How does a small protein grip a surface that is both oily and charged? Nonpolar side chains gain from being buried, while charged ones give up water reluctantly and need a partner in return. Our target, a universal stress protein from Pelomicrobium sp., presents both kinds to an 84-residue minibinder.

Target sequence: MFQHIFVPIDGSATSQAALETALQLAKEQGAEVRIVHVFKRFVISSGGKLIDLTEAFKQEGEAALVRAKERARAAGVAAATELIDAGGRRISVAIVEEALRWPADLIIMGTHGRHGIEHLLLGSVAEGVARRSPIPVMLIRGR

Starting binder: MYDYKARVVFKRKSIKNEEDRRELEELLLDYAEYLARFLAKKLGIPYTPPKKIREALKLEFSENGAKFYFPFPGKGYIEFEIID

This is the structural model for those sequences.
Amino acid sequence: MFQHIFVPIDGSATSQAALETALQLAKEQGAEVRIVHVFKRFVISSGGKLIDLTEAFKQEGEAALVRAKERARAAGVAAATELIDAGGRRISVAIVEEALRWPADLIIMGTHGRHGIEHLLLGSVAEGVARRSPIPVMLIRGR
Amino acid sequence: MYDYKARVVFKRKSIKNEEDRRELEELLLDYAEYLARFLAKKLGIPYTPPKKIREALKLEFSENGAKFYFPFPGKGYIEFEIID
Repeated sequence: MFQHIFVPIDGSATSQAALETALQLAKEQGAEVRIVHVFKRFVISSGGKLIDLTEAFKQEGEAALVRAKERARAAGVAAATELIDAGGRRISVAIVEEALRWPADLIIMGTHGRHGIEHLLLGSVAEGVARRSPIPVMLIRGR
Repeated sequence: MYDYKARVVFKRKSIKNEEDRRELEELLLDYAEYLARFLAKKLGIPYTPPKKIREALKLEFSENGAKFYFPFPGKGYIEFEIID
């Protein structure tokens, strides 16, 4: 039923659970998977000096994508990985726009990020994706 | 042990509503450990992050941005104001 599954990840437990679900579904349906990490530029000022932290955050995302691709290969699932610059967009907007460009017919993602607020049912990124997406979104809680 | 401050300034242009505020808070918490390690390296001080870095953090929103505080181990702390 689904052919193109879009999986945003950030290294969190819920995003890892989302990846596992996506790989299982893709294996059952013969679907392609695109695993993405969305990053934002992050520049700070300290003592009048600009410090660009963007590269460090990109490297974290790249490492997560490498691990995810290895896991997909071990599961026997065709998966591509991509690092996406949000630019001036919200992360949730970037996720939806990039999913539609592929195009995806399903988004599978975790309910919370790496350090999300545990007493909330849904993190802000997952909430924003669910509100904005014209295609199905499957939200995965970690254990 | 050192007393010091580093300030990371966040511009408010992306904080228009509660959704922006929540997304920024989660982003800052996701990056807090790396910010602390980066600044410790730049300041030439030893740093071992707390196991529960979220509980060691202090986040304050203002009309023009947000401030992000957490103590380093020892006698110092870092104040952050993030620029988007």

Structures and outcomes alike are computed here, with nothing measured in a laboratory. Each round changes the baseline, meaning the best design so far. The residues we change belong to the binder, and the partners they touch belong to the target.

## Round 1: position 23

We begin with glutamate 23 to glutamine, in the binder's second helix. The starting design has no reliable placement on the target, so there are no contacts to describe. The variant scores below the baseline. It also fails to find a convincing pose, leaving no structural explanation.

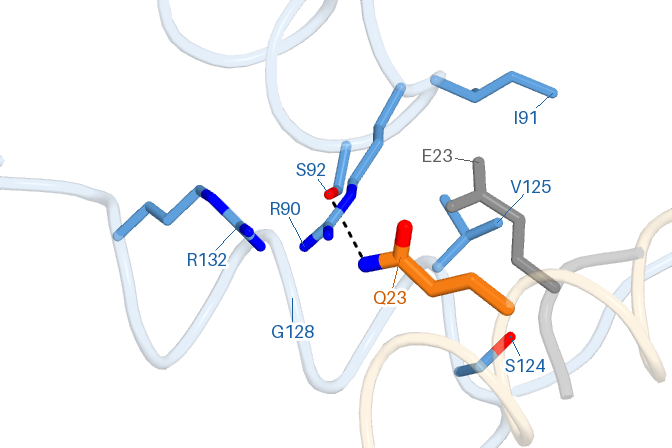
Glutamate 23 to glutamine, with the old side chain in gray, the new one in orange and target residues, including Ile91, Ser92 and Ser124, in blue. In every panel, a dashed line is a polar contact in that particular model; the text goes by what most predictions agree on, which may be fewer bonds.

## Round 2: positions 12, 23 and 31

Still without a settled pose, we take arginine 12 to glutamate in a loop, with glutamate 23 to tryptophan and tyrosine 31 to lysine in the second helix. The combination is computed to be favorable and becomes the baseline.

Now an interface appears. Trp23 rests against the target's Lys40 and Ile91, while Lys31 lies on Phe57 and forms a salt bridge with Glu60. Glu12 finds no lasting partner. A broad ring and a matched charge could both anchor the helix, though we cannot divide the credit.

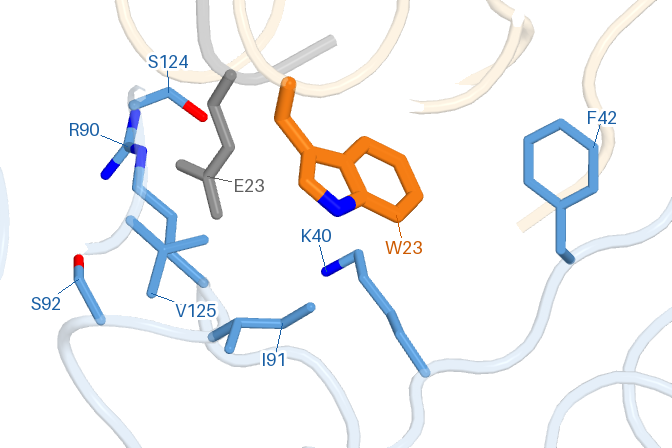
Glutamate 23 to tryptophan, with target residues including Lys40, Phe42 and Ile91.

## Round 3: positions 23 and 83

Next come tryptophan 23 to glutamine and isoleucine 83 to threonine. The tryptophan touches Lys40 and Ile91. The isoleucine, near the binder's end, packs against Val43 and Ser45 and shares a backbone hydrogen bond with Val43.

The pair is expected to reduce affinity. The pose becomes uncertain again, perhaps because both replacements offer less nonpolar surface.

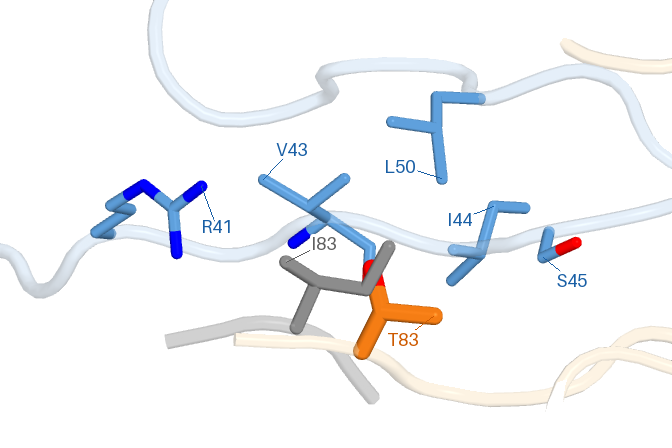
Isoleucine 83 to threonine, with the target's Val43, Ile44 and Ser45.

## Round 4: positions 8 and 42

We change valine 8 to alanine in the first helix and lysine 42 to glutamate in the second. The valine has no consistent partner, and the lysine grazes Ile51. This design scores far above the baseline and replaces it.

Glu42 packs on Ile51 and hydrogen-bonds through its backbone to Lys49. The binder's Ile83 gains Ile44, while its Leu43 loses Ile51. A negative charge plausibly suits the neighborhood of Lys49, although Ala8, still without steady contact, may help indirectly.

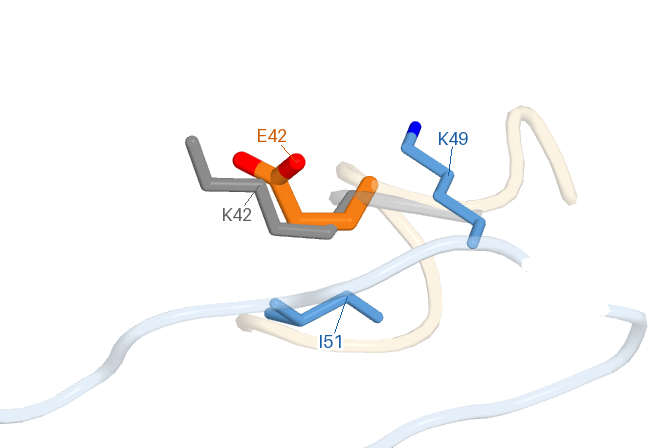
Lysine 42 to glutamate, with the target's Lys49 and Ile51.

## Round 5: positions 22 and 39

Consider arginine 22 to lysine with leucine 39 to methionine, both in the second helix. The arginine bonds to the backbone of Leu122, touches Ser124 and pairs with Glu127. The leucine sits against Ile44 and Ile51.

The result is computed to be strongly unfavorable. Lys22 keeps the arginine's partners, but Met39 only brushes Ile44 and Ser46, and the binder's Leu35 and Glu42 lose contacts too. Loosened packing around position 39 is a reasonable suspect.

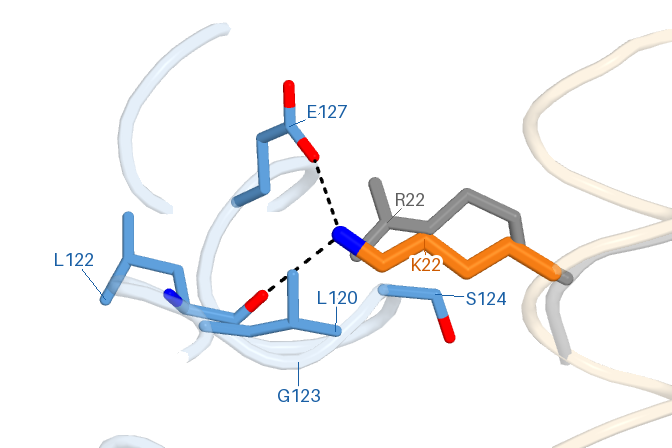
Arginine 22 to lysine, with target residues including Leu122, Ser124 and Glu127.

## Round 6: position 83

Now we try isoleucine 83 to leucine alone. The old residue hydrogen-bonds to Val43, backbone to backbone, and packs against Val43, Ile44, Ser45 and Leu50. The variant scores about level with the baseline, which stays. Leucine loses Leu50 but retains the rest, suggesting that either nonpolar shape serves.

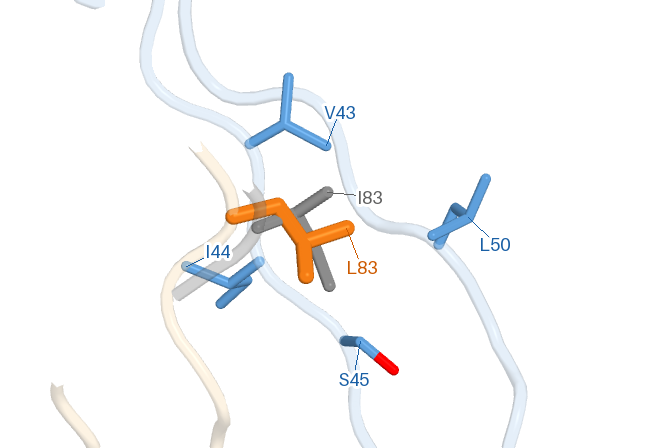
Isoleucine 83 to leucine, with the target's Val43, Ile44, Ser45 and Leu50.

## Round 7: position 10

Phenylalanine 10 to glutamine alters a first-helix residue with no stable target contact. The change is expected to enhance affinity, and we carry it forward. Glutamine has no steady partner either, and the binder's Glu19 loses a salt bridge to Arg131, so the contacts do not explain the gain.

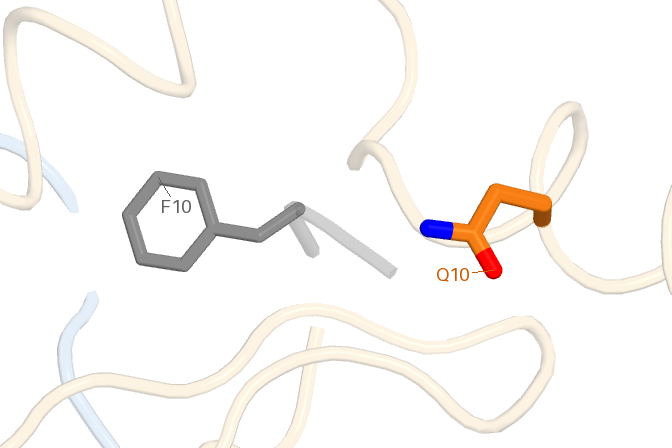
Phenylalanine 10 to glutamine, with the old binder laid onto the new pose and no target residue close enough to draw.

## Round 8: positions 26, 28 and 35

Along the second helix we take glutamate 26 to histidine, leucine 28 to asparagine and leucine 35 to valine. Glu26 packs on Ser124 and hydrogen-bonds to both its side chain and its backbone. Leu28 skims Phe42, and Leu35 leans on Phe57.

Together they score far below the baseline, and no dependable pose remains. Disturbing a polar anchor and two nonpolar contacts at once may be too much.

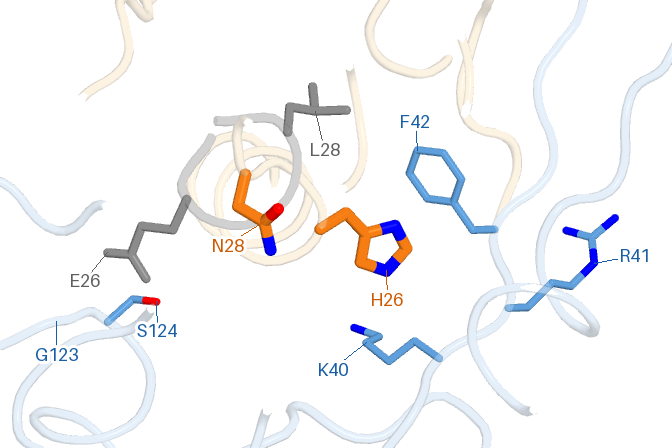
Glutamate 26 to histidine and leucine 28 to asparagine, laid onto the earlier design's pose, with target residues including Phe42 and Ser124.

## Round 9: positions 19 and 31

On the same helix come glutamate 19 to proline and lysine 31 to aspartate. Glu19 touches Arg90, hydrogen-bonds to Ser92 and pairs with Arg132, while Lys31 engages Phe57 and Glu60.

Expected affinity drops sharply, and the binder no longer docks convincingly. Either change could be responsible: proline removes a charge and can disrupt a helix, and aspartate would face the like charge of Glu60.

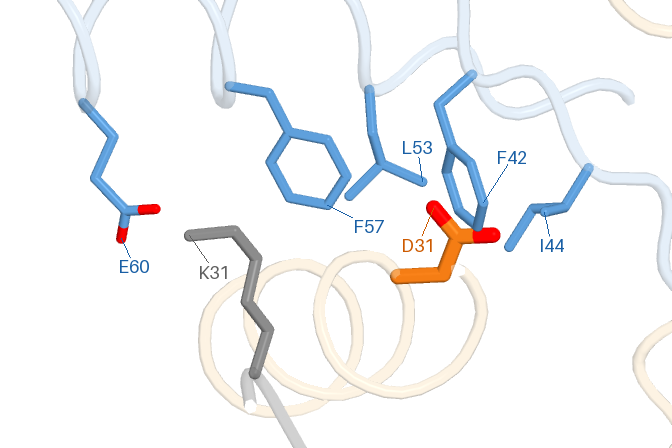
Lysine 31 to aspartate, laid onto the earlier design's pose, with target residues including Phe57 and Glu60.

## Round 10: positions 27 and 38

Staying on this helix, we change leucine 27 to valine and phenylalanine 38 to methionine. The leucine contacts Phe42 and Phe57, and the phenylalanine contacts Leu53.

This pair is computed to be unfavorable. Both replacements now only graze those partners. The binder's Asp30 also loses its salt bridge to Arg114, and its Ile82 loses Phe42. Smaller side chains probably leave this oily surface underfilled.

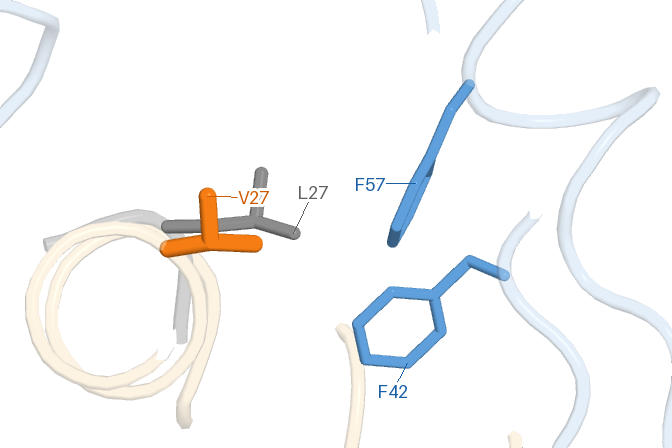
Leucine 27 to valine, with the target's Phe42 and Phe57.

## Round 11: positions 38 and 79

Here phenylalanine 38 to methionine accompanies glutamate 79 to glutamine, in the binder's third strand. Phe38 rests on Leu53, and the backbone of Glu79 bonds to Ser46.

The design scores below the baseline. Yet Met38 reaches both Leu53 and Ala56, and Gln79 keeps the backbone bond, so the contacts offer no clear reason.

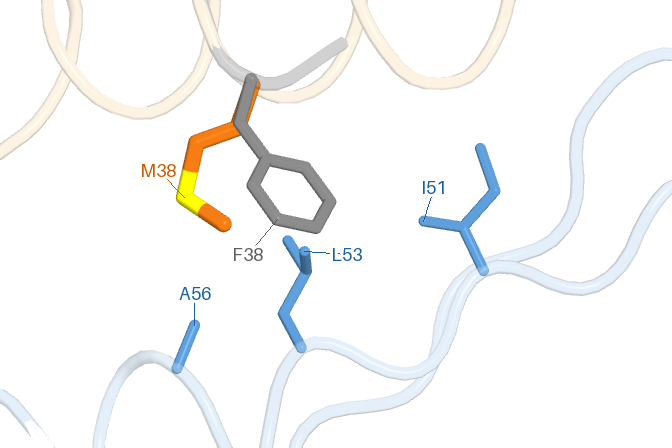
Phenylalanine 38 to methionine, with the target's Ile51, Leu53 and Ala56.

## Round 12: positions 26 and 84

We reverse two charges, glutamate 26 to arginine and aspartate 84 to arginine. The glutamate holds Ser124 through hydrogen bonds, while the terminal aspartate lightly touches Arg41. These changes are expected to reduce affinity greatly.

Arg26 merely brushes His112, His115, Gly123 and Ser124, and Arg84 stays at the fringe of Arg41. The binder's Arg22 and Trp23 lose hydrogen bonds as well, though its Glu19 gains one. Arginine donates hydrogen bonds where glutamate accepts them, which probably mismatches position 26 with Ser124.

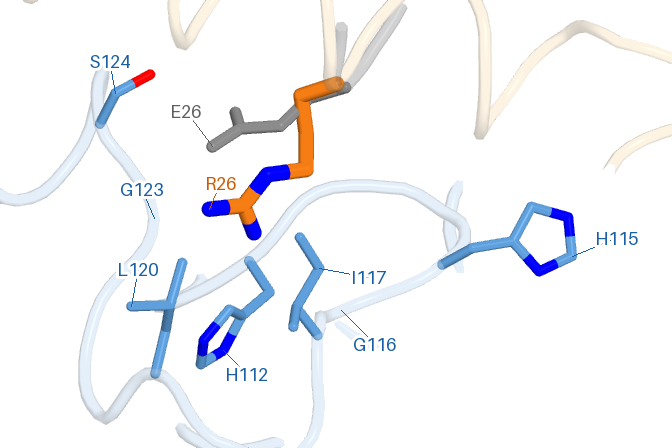
Glutamate 26 to arginine, with target residues including His115, Gly123 and Ser124.

## Round 13: position 35

Leucine 35 to tyrosine enlarges a side chain that sits against Phe57. On its own, this is computed to be highly unfavorable.

Tyrosine reaches Ala56 as well as Phe57, and new contacts appear elsewhere. However, packing is lost between the binder's Glu26 and Ser124, its Leu27 and Phe42, and its Lys31 and Phe57. The bulkier ring seems to shift the helix out of its fit.

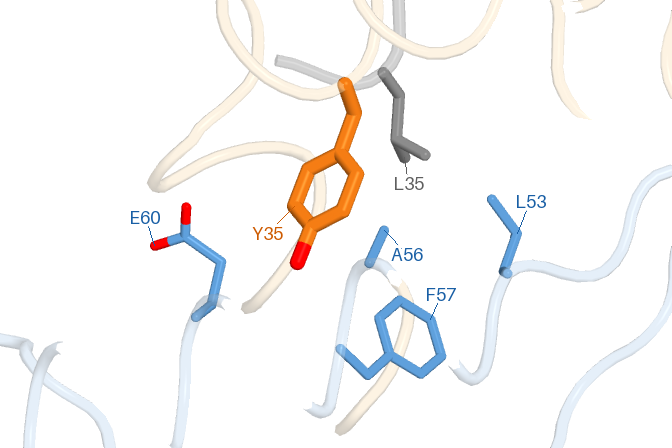
Leucine 35 to tyrosine, with target residues including Ala56 and Phe57.

## Round 14: positions 22 and 31

Now take arginine 22 to histidine and lysine 31 to phenylalanine. Among their contacts, the old residues form salt bridges with Glu127 and Glu60, respectively. The variant lands far below the baseline.

His22 retains only Ser124, and Phe31 only Phe57. Both salt bridges are gone, along with the bond to Leu122, which suggests that rings cannot stand in for this pair of positive charges.

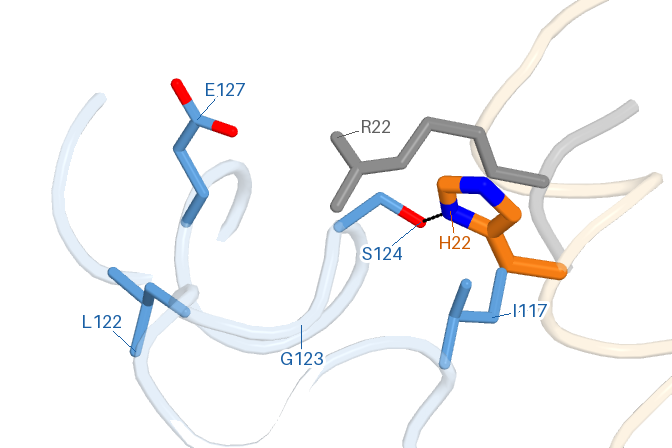
Arginine 22 to histidine, with target residues including Leu122, Ser124 and Glu127.

## Round 15: positions 17 and 79

We pair asparagine 17 to serine, at a loop position with no regular partner, with glutamate 79 to isoleucine, where the backbone bonds to Ser46. The effect is computed to be markedly unfavorable.

Ser17 grazes Arg90, and Ile79 skims Ser45 and Ser46 without that bond. The binder's Asp20 gains a salt bridge to Arg90, but its Trp23 and Asp30 lose polar links to Ser124 and Arg114. Such scattered effects hint at a shifted pose.

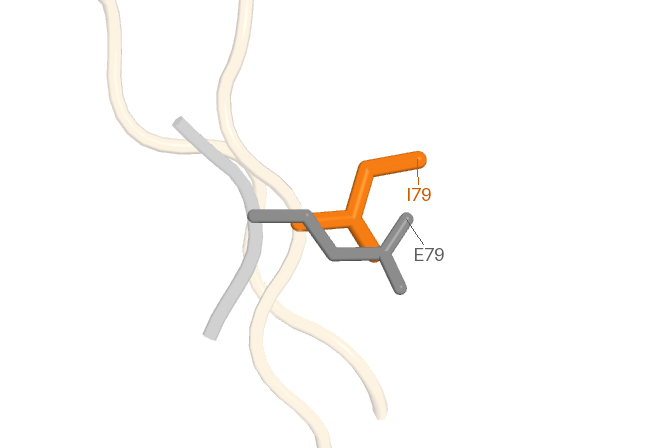
Glutamate 79 to isoleucine, with no target residue close enough to draw.

## Round 16: positions 20 and 27

Back on the second helix, we change aspartate 20 to threonine and leucine 27 to phenylalanine. Asp20 pairs with Lys40, and Leu27 touches Phe42 and Phe57. The pair is expected to enhance affinity and becomes our baseline.

Thr20 gives up the salt bridge and only brushes Arg90, while Phe27 contacts both target rings. The binder's Leu28 now packs on Phe42, as its Leu24 and Ile82 cease to. Better filling by an aromatic ring would fit the earlier valine result, though neither was tested alone.

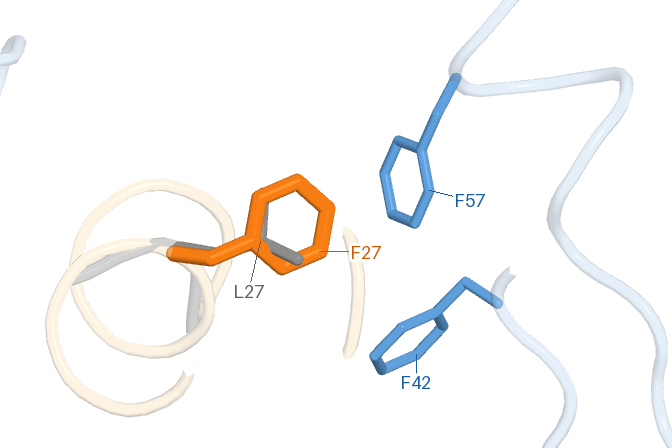
Leucine 27 to phenylalanine, with the target's Phe42 and Phe57.

## Round 17: position 24

One helical turn away is leucine 24 to phenylalanine, at a residue that just reaches Phe42. It scores below the baseline. The new ring does pack on Phe42, but the binder's Trp23 loses its backbone bond to Ser124. The added bulk may nudge that neighbor out of position.

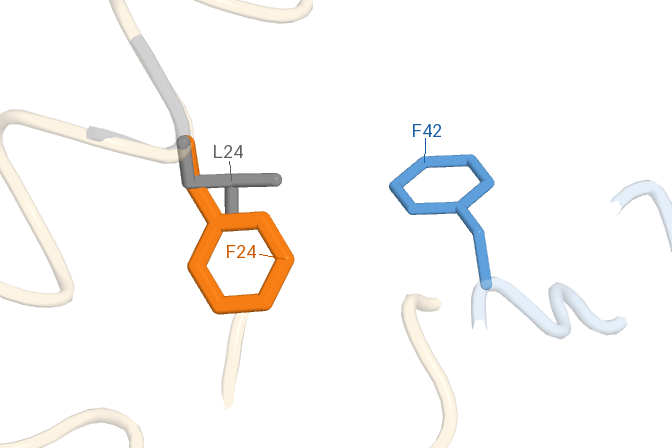
Leucine 24 to phenylalanine, with the target's Phe42.

## Round 18: positions 38 and 68

We take phenylalanine 38 to lysine and, in the second strand, phenylalanine 68 to methionine. Phe38 covers Ile51 and Leu53, and Phe68 meets Ile44. A large reduction in affinity is expected.

Lys38 keeps Leu53 but loses Ile51, while Met68 still touches Ile44. Placing a charge on a nonpolar patch is a likely cost, and losing the ring at 68 may add to it.

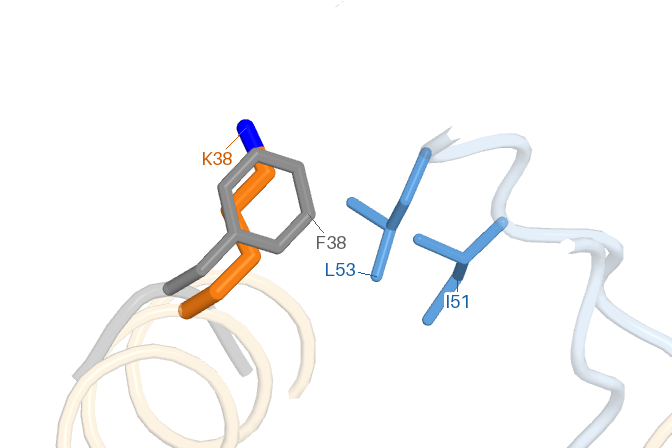
Phenylalanine 38 to lysine, with the target's Ile51 and Leu53.

## Round 19: position 25

Glutamate 25 to methionine changes a second-helix residue in slight contact with Ile117. The effect is computed to be roughly neutral, so we keep the baseline. Methionine finds no lasting partner, consistent with a position outside the main interface.

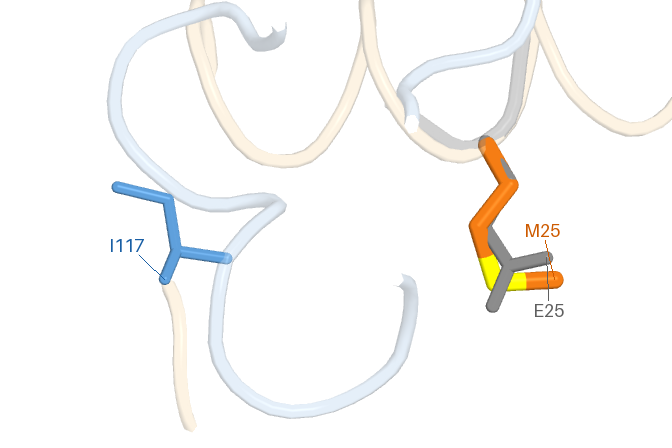
Glutamate 25 to methionine, with the target's Ile117.

## What the target asks of a binder

The best design comes from round 16 and scores far above the start, with a confidently predicted interface. It carries Ala8, Gln10, Glu12, Thr20, Trp23, Phe27, Lys31 and Glu42.

Final binder: MYDYKARAVQKEKSIKNEETRRWLEEFLLDKAEYLARFLAKELGIPYTPPKKIREALKLEFSENGAKFYFPFPGKGYIEFEIID

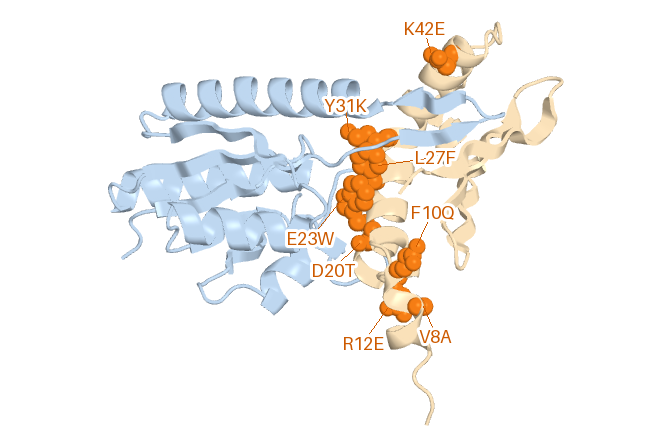
The final complex, with the target in pale blue, the binder in pale orange and side chains that differ from the start as orange spheres.

The predictions favor a long helix with charges matched to the target: the binder's Glu19 to Arg132, Arg22 to Glu127, Lys31 to Glu60 and Glu42 to Lys49. They also favor a hydrogen-bond acceptor at 26, facing Ser124.

Among these polar anchors, the preference is for fitted nonpolar side chains. The binder's Trp23 meets Ile91, its Phe27 spans Phe42 and Phe57, its Leu35 rests on Phe57, its Phe38 covers Ile51 and Leu53, and its Leu39 touches Ile44. Alongside, binder residues 79, 81 and 83 use their backbones to bond to the target strand from Val43 to Ser46, with isoleucine or leucine acceptable at 83.

Many of these preferences rest on grouped changes, including the cautions against removing the matched charges or putting a charge at 38. The single changes argue most directly against tyrosine at 35 and phenylalanine at 24, where a new local contact comes with losses elsewhere along the helix.